Target, a MerR family transcriptional regulator from Anaerostipes (possibly a single domain of it): MKTVREVSRLTDVSVRTFDYYDEIGLLCPDRVTEAGYGLYVTRALERLQNILLFRELEFSLKDIREILDRSDFDRQKALDQQI

Starting design, an antibody Fv: VH: QVQLPESGPRLVKPSETLSLTCSVSGESISNGDYSWTWIRQHPGKGLEWIGNIAATGFTKYSPSLKTRLTISIDTSKNQFYLRLNSATAADTAVYYCARIELLESESIHPYRLIDVWGQGTTVTVSS VL: DIVMTQSPLSLPVTPGEPASISCRSSQSLVDSGGNTLLDWYLQKPGQSPQLLIYLASNRFSGVPDRFSGSGSGTYFTLKISRVEAEDVGVYYCMQTFESPLTFGQGTKVEIK

In silico complex, binder last:
């Protein structure tokens, strides 16, 4: 597991952005420590990679959430639909 | 029409816990476009932000209250709650619950609008 | 914490005349997208606060066009072009740039 600060440093995404993603249900920590810090596992980091990819392609956060929450999600298929 | 009535005991004894309920009607508390907030107003004074909660359980607390403060949410009842432990006379205020509309931002700072306020409830902390 | 300072704290007005309220922040409220994260609220006597202006200059739905907001950086102004009796109450600026969210002290507008 990695803390929000560790993930922030690895991805160059601000802690405020992770708080916002948690607030709107886009990317939530797998656990919250007694000190109030979020902890993220490998699956959460994979979801984050997809969020960042779709943001670079200028998808809205609402659309990204809908895409990534689908049970049949396929990154290549979703990218082809943009074109 | 969205409405946000506050409820709970109007008189709290010093050292006891101040507890309030905000009952949301006309809107689902689970709607991801919104988060929910508590704000208070001391007698003859201005507004003080207490903290926020989202349906995801995400919370943010005022640093001055954080050690005594718990905000919680029950999406099945469409309600959110304020608990403030170890009440003192300084906690005497009108307490508001309110709705925050979350606007998507291209920047690192989301836009937050407090667009609906409850009517407010006066809580007095006194022996 | 970002300190919000309003002036004047009390503003007696004559109906039909303009009014102006200022708010200063202890740091810039401009985000990376160029938006100014400053809102104005009005609390009429006996009522809850209501949103007037968001992002420094945008009128909220249903707010009369006699209300206008301006400013960027650390200095902001709310103007009422022609004060009406229904405009009395306490006006608050609030920053949403960072937690904790903070309000100015309020400006009480009343008919002289």

The site comprised helical residues V15, R16, T17, D19, Y20, D22, E23, I24, R55, L61, K62 and R65, together with loop residues G25, C28, A35, E58, F59 and S60. Target residues carry no prefix here, whereas H: and L: mark the antibody's heavy and light chains, each numbered sequentially.

All structures and outcomes below were computed, and none was checked by experiment. Each variant was built on the best design so far, the current lead, and compared with it. The first lead was the starting design, which could not be placed reliably on the target.

## Variant 1: H:T56H and H:L102N

Combining H:T56H with H:L102N decreased predicted affinity. The substitutions put a larger ring into CDR-H2 and a polar amide in place of a CDR-H3 leucine. Neither design had a dependable binding geometry, so contacts could not explain the loss.

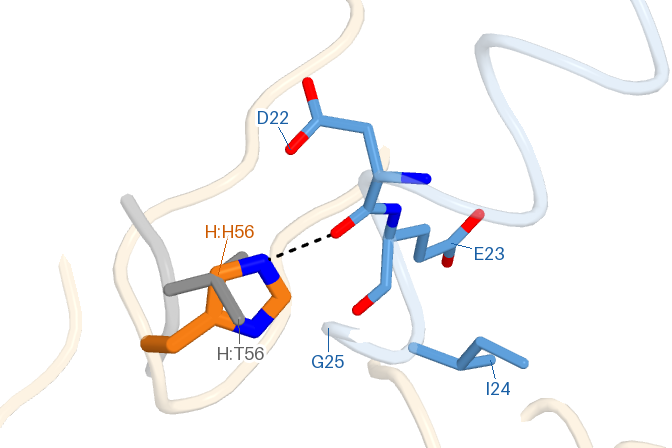
H:T56H near target D22, E23, I24 and G25, with the old side chain gray, the new one orange and target residues blue. Only one of the repeated predictions is pictured each time, with dashes for its possible hydrogen bonds; only those that persist from model to model count as bonds in the text.

## Variant 2: H:L102G and H:P110L

The pair H:L102G and H:P110L underperformed in silico. Removing a side chain and replacing a proline could both have loosened CDR-H3, but with the placement still uncertain, this remained conjecture. The starting design stayed the lead.

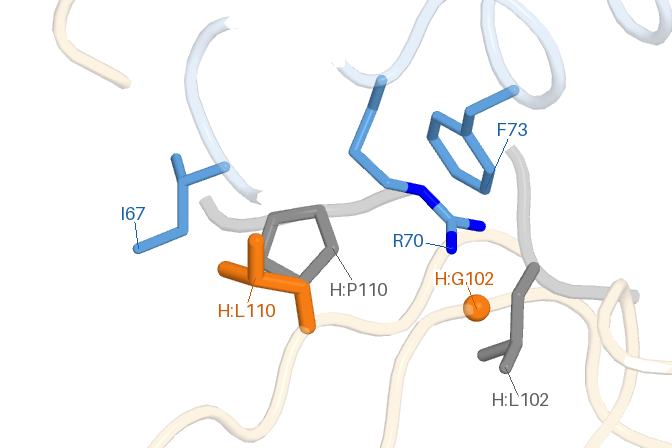
H:P110L and H:L102G with target I67, R70 and F73, the old binder laid onto the new pose.

## Variant 3: H:D33Y

H:D33Y produced a large predicted gain and became the current lead. The Fv now adopted a credible pose, with the new CDR-H1 tyrosine lying against K62. An aromatic ring can cover the hydrocarbon stretch of a lysine in a way that a short aspartate cannot. Removing a negative charge may also have eased the approach to the nearby acidic part of the site.

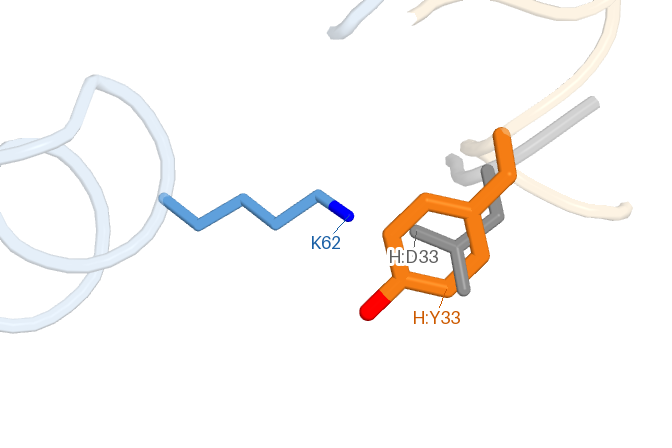
H:D33Y beside target K62.

## Variant 4: H:E104Y and H:I108V

With H:E104Y and H:I108V, predicted affinity fell sharply. In the lead, these CDR-H3 residues shared one stretch of the target: H:E104 rested on S60 and L61 and hydrogen-bonded to the L61 backbone, while H:I108 lay against R55, E58, F59 and S60. The variant had no reliable pose. Losing the carboxylate or shortening the hydrophobic side chain could each have been responsible.

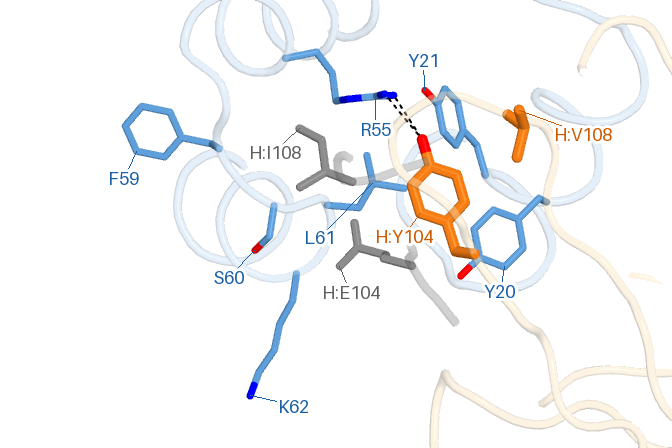
H:E104Y and H:I108V among target Y20, Y21, R55, F59, S60, L61 and K62.

## Variant 5: H:R112G and L:L37F

H:R112G together with L:L37F gave a much poorer predicted binder. H:R112 in CDR-H3 had hydrogen-bonded to the R16 backbone, lain along Y20 and formed a salt bridge with E23, while L:L37 in CDR-L1 had contacted R16. The Fv could no longer be positioned with confidence. Glycine offers none of arginine's side-chain interactions, a plausible cause, although the bulkier light-chain residue may have contributed.

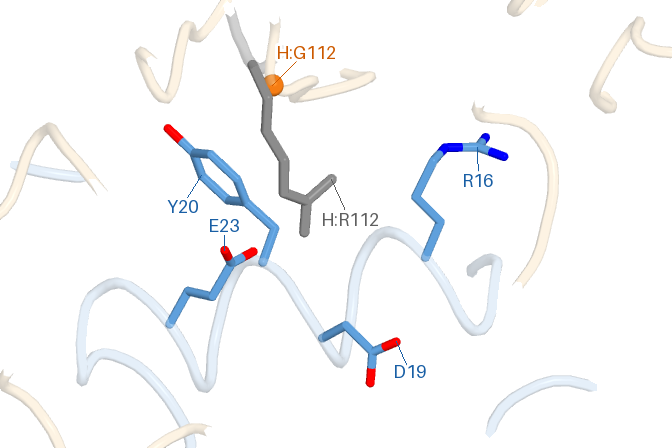
H:R112G with target R16, D19, Y20 and E23.

## Variant 6: H:L102S

On its own, H:L102S caused a large predicted loss. The leucine had nestled against Y20, E23 and I24, and with serine the pose became uncertain. A small hydroxyl side chain probably could not cover this largely nonpolar patch, a reading consistent with the earlier variants carrying asparagine or glycine here.

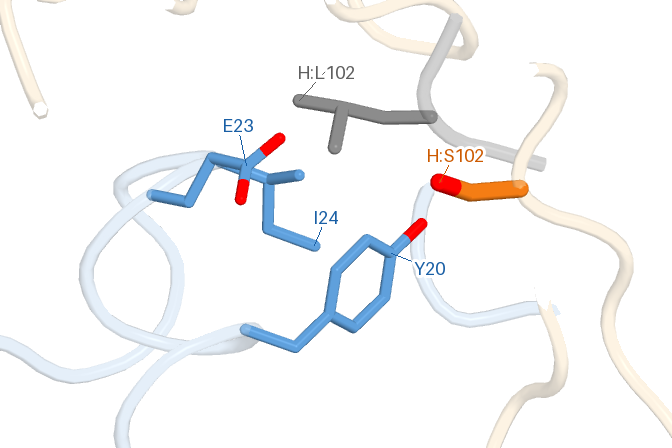
H:L102S facing target Y20, E23 and I24.

## Variant 7: H:F58L and L:L37E

The variant carrying H:F58L and L:L37E underperformed by a wide margin in silico. The CDR-H2 phenylalanine had spread across D19, D22 and E23, and L:L37 had met R16. Leucine lacks the ring's broad face, and glutamate, though opposite in charge to R16, removed a nonpolar contact. No dependable pose remained from which to separate the effects.

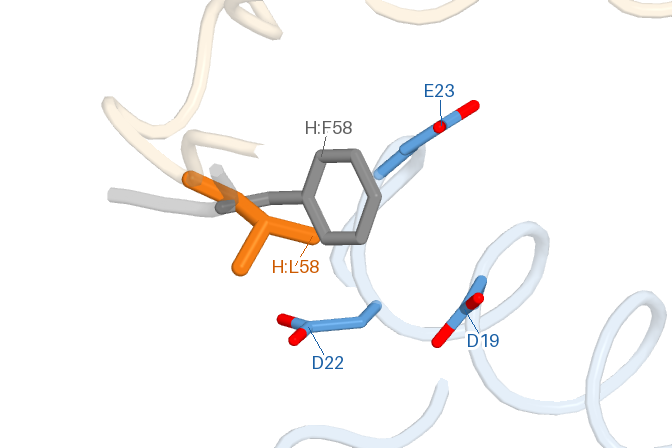
H:F58L over target D19, D22 and E23.

## Variant 8: H:K60I

Predicted affinity decreased with H:K60I. The CDR-H2 lysine had formed a salt bridge with D19, which isoleucine only grazed. Elsewhere, H:I108 lost contact with F59 and H:R112 lost its hydrogen bond to the R16 backbone. A new salt bridge between L:D31 and R16 apparently did not compensate, suggesting that the charge pair at D19 helped seat the wider interface.

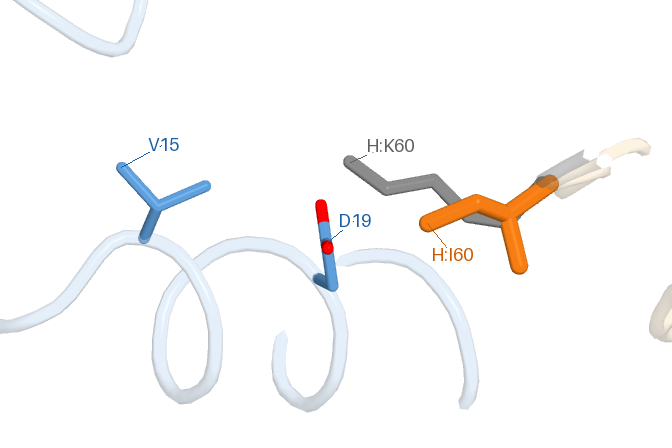
H:K60I near target V15 and D19.

## Variant 9: H:Y33E and H:R112Y

Introducing H:Y33E and H:R112Y led to a steep predicted loss. Glutamate took away the ring that had covered K62, while tyrosine could not reproduce the salt bridge from H:R112 to E23. The binding geometry became unreliable. Either substitution might have sufficed, though an acid at position 33 had also accompanied an uncertain pose in the starting design.

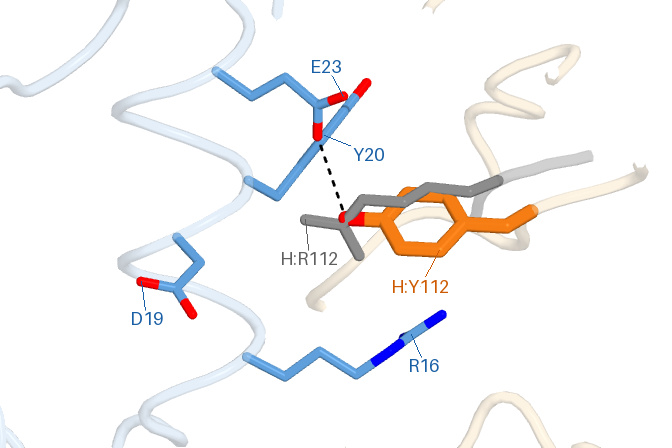
H:R112Y with target R16, D19, Y20 and E23.

## Variant 10: H:S35Q

H:S35Q made the Fv a far poorer predicted binder. The CDR-H1 serine had hydrogen-bonded to E23, and the variant could not be placed reliably. Glutamine can also donate hydrogen bonds, so length was the likelier problem: H:F58, H:L102 and H:R112 already surrounded E23, presumably leaving little room.

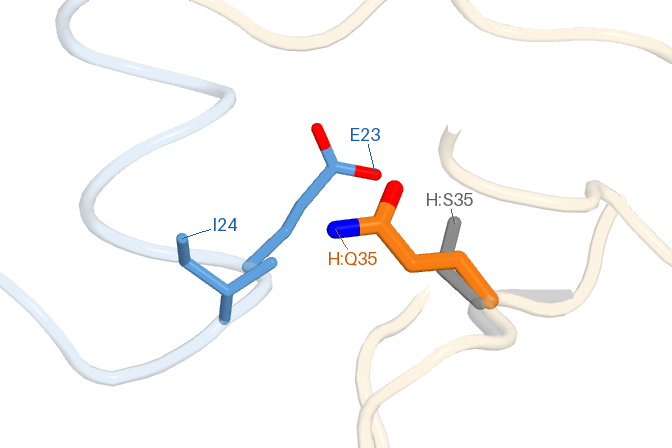
H:S35Q with target E23 and I24, the variant laid onto the earlier design's pose.

## Variant 11: H:L103R and H:I108F

H:L103R combined with H:I108F outperformed the current lead in silico, and both were carried forward. Position 103 hydrogen-bonded to Y20 through its backbone before and after, so the arginine side chain had no evident role. H:F108 kept the isoleucine's contacts with E58, F59 and S60, and met R55 through a backbone hydrogen bond instead of by packing. The ring may have fitted this loop better, but neither substitution was tried alone.

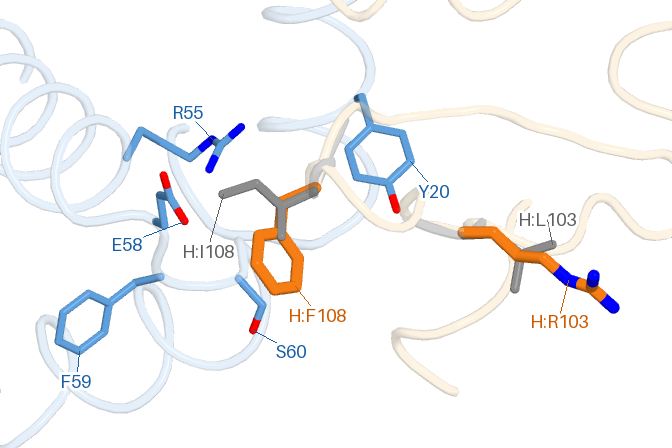
H:I108F and H:L103R with target Y20, R55, E58, F59 and S60.

## Variant 12: H:P110D and L:D31F

After H:P110D and L:D31F, predicted affinity dropped steeply. The CDR-H3 proline had sat against Y20 and L61. Aspartate kept Y20 and added a salt bridge with R55 and a backbone hydrogen bond to R16, but gave up L61. In CDR-L1, phenylalanine lay against S14 and R16, where L:D31 had only brushed R16.

H:T56 and L:T96 gained hydrogen bonds, to E23 and R16 respectively. However, H:F108 lost F59, while H:R112 lost both Y20 and its bond to the R16 backbone, and lay close to the like charge of R16. The new contacts seem to have come at the expense of better ones.

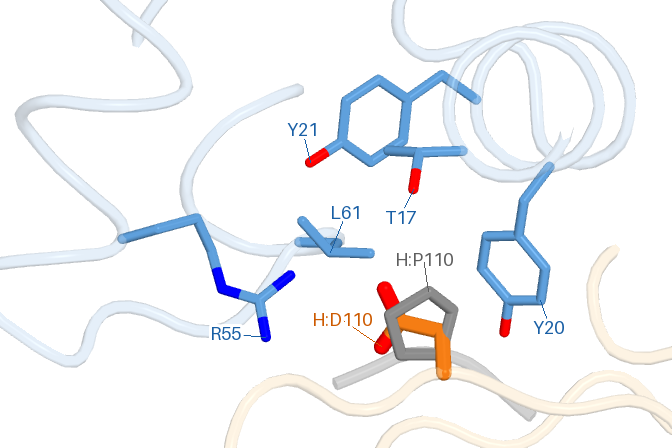
H:P110D among target T17, Y20, Y21, R55 and L61.

## Variant 13: H:G32P and H:H109Y

The substitutions H:G32P and H:H109Y increased predicted affinity, and this variant took over as lead. In CDR-H1, glycine had only skimmed I24, whereas proline rested against R65 and may also have stiffened the loop. Position 109 in CDR-H3 made marginal contact with R55 as either histidine or tyrosine. The contacts pointed toward the proline, although its contribution was not isolated.

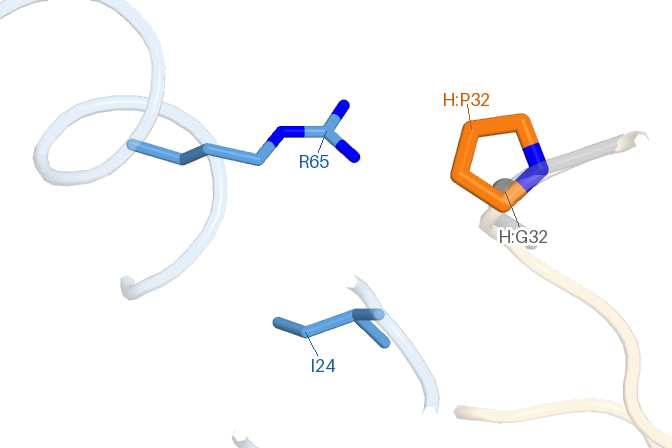
H:G32P with target I24 and R65.

## Variant 14: H:L102I and H:F108Y

Pairing H:L102I with H:F108Y brought a large predicted loss. Isoleucine still met Y20, E23 and I24, but lacked the leucine's backbone hydrogen bond to Y20. Tyrosine lay against R55 instead of E58, F59 and S60. Hydrogen bonds from H:R103 to Y20, H:E104 to K62 and H:K66 to A35 also disappeared, while H:T56 gained one to the E23 backbone. Branching nearer the backbone, the added hydroxyl, or both may have shifted CDR-H3.

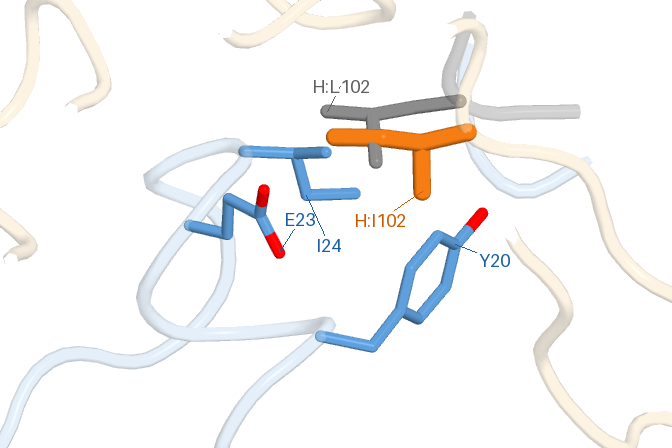
H:L102I against target Y20, E23 and I24.

## Variant 15: L:A56G

L:A56G left predicted affinity essentially unchanged, and the lead was retained. Neither residue at this CDR-L2 position made lasting contact with the target, so removing the methyl group presumably cost little.

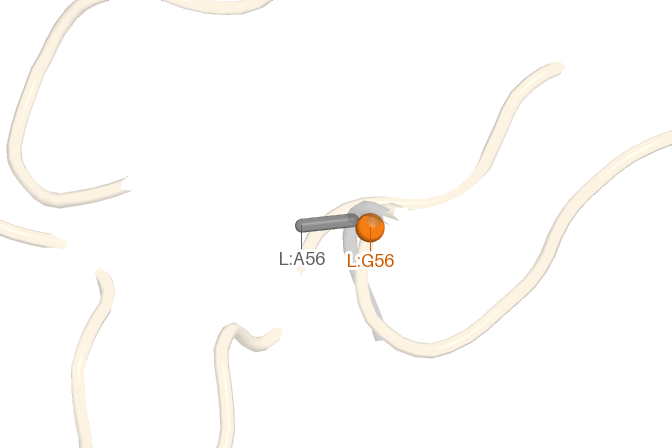
L:A56G, with no target residue close enough to draw.

## Variant 16: H:L113V

H:L113V performed about as well as the current lead in silico and was not adopted. Unlike its CDR-H3 neighbour H:R112, this position did not steadily engage the target with either side chain, which probably explained the tolerance.

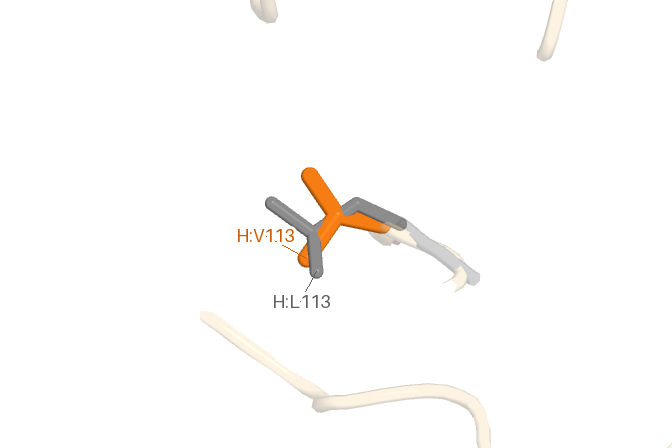
H:L113V, with no target residue within drawing range.

## Variant 17: H:G57L

With H:G57L there was no clear predicted gain or loss, and the glycine was kept. The added side chain in CDR-H2 found no persistent partner on the target, despite sitting between the contacting residues H:T56 and H:F58.

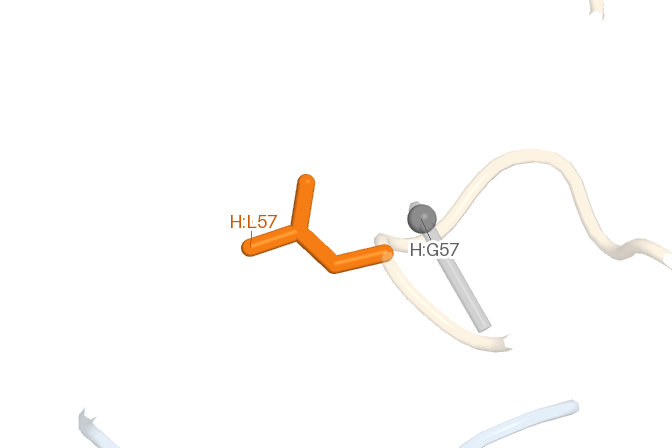
H:G57L, with no target residue near enough to show.

## Variant 18: L:D31T

L:D31T yielded a comparable predicted binder and was not carried forward. Threonine, like aspartate, made only glancing contact with R16. H:Y109 gained a hydrogen bond to R16 without a discernible benefit. The negative charge at this position thus appeared dispensable.

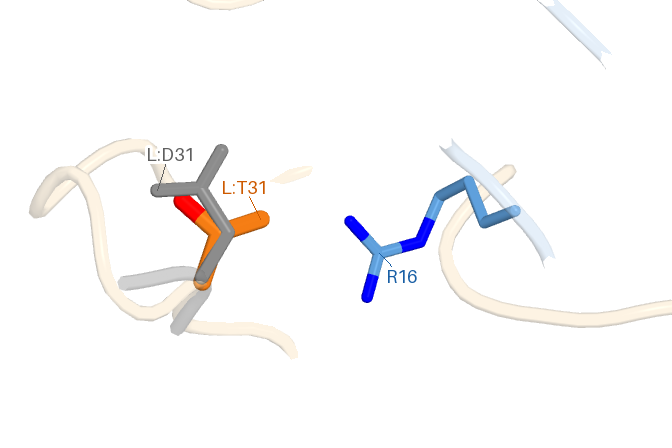
L:D31T near target R16.

## The resulting design

The best design overall was variant 13: VH: QVQLPESGPRLVKPSETLSLTCSVSGESISNPYYSWTWIRQHPGKGLEWIGNIAATGFTKYSPSLKTRLTISIDTSKNQFYLRLNSATAADTAVYYCARIELRESESFYPYRLIDVWGQGTTVTVSS VL: DIVMTQSPLSLPVTPGEPASISCRSSQSLVDSGGNTLLDWYLQKPGQSPQLLIYLASNRFSGVPDRFSGSGSGTYFTLKISRVEAEDVGVYYCMQTFESPLTFGQGTKVEIK

It carried H:G32P, H:D33Y, H:L103R, H:I108F and H:H109Y, with the light chain unchanged. It far outperformed the starting design in silico, although its interface was modelled with only moderate confidence.

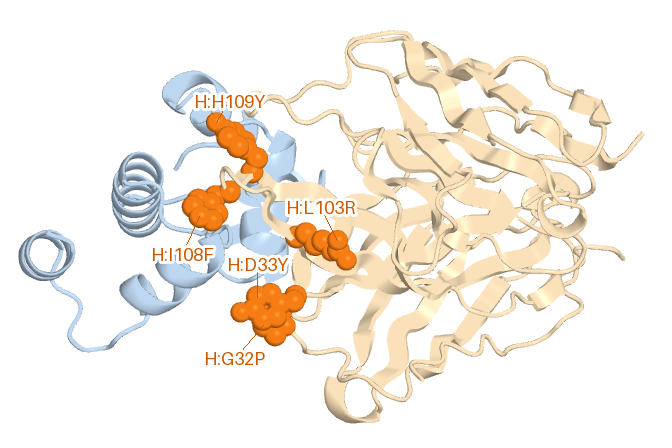
The final complex, with the target pale blue, the binder pale orange and side chains that differ from the start as orange spheres.

## What the predictions favored

The predictions favored an interface carried mainly by the heavy chain and centred on the target helix from R16 to I24. Its acidic residues suited positive partners, with lysine at H:60 for D19 and arginine at H:112 for E23. They also suited a small hydrogen-bond donor at H:35 and a phenylalanine at H:58 spanning D19, D22 and E23. The nonpolar surface around Y20 was best served by leucine at H:102 and proline at H:110.

Along the stretch from E58 to R65, the preferred design placed phenylalanine at H:108 against the loop and glutamate at H:104 by the backbone of L61 and K62. Tyrosine at H:33, the only substitution to give a predicted gain alone, covered K62 and in the final model hydrogen-bonded to R65, which also contacted the proline at H:32. L:L37 and L:F97 lay against R16. The evidence was firmest for H:33, H:35, H:60 and H:102, each of which was changed singly.

The predictions argued against small or polar residues at H:102, a longer side chain at H:35, and removal of the positive charges facing D19 and E23. Acids introduced opposite basic target residues, at H:33, H:110 and L:37, all occurred in paired variants with large predicted losses, so charge matching was no reason to give up an existing nonpolar contact. The substitutions tried at H:57, H:113 and L:56, and threonine at L:31, were tolerated but offered no predicted advantage.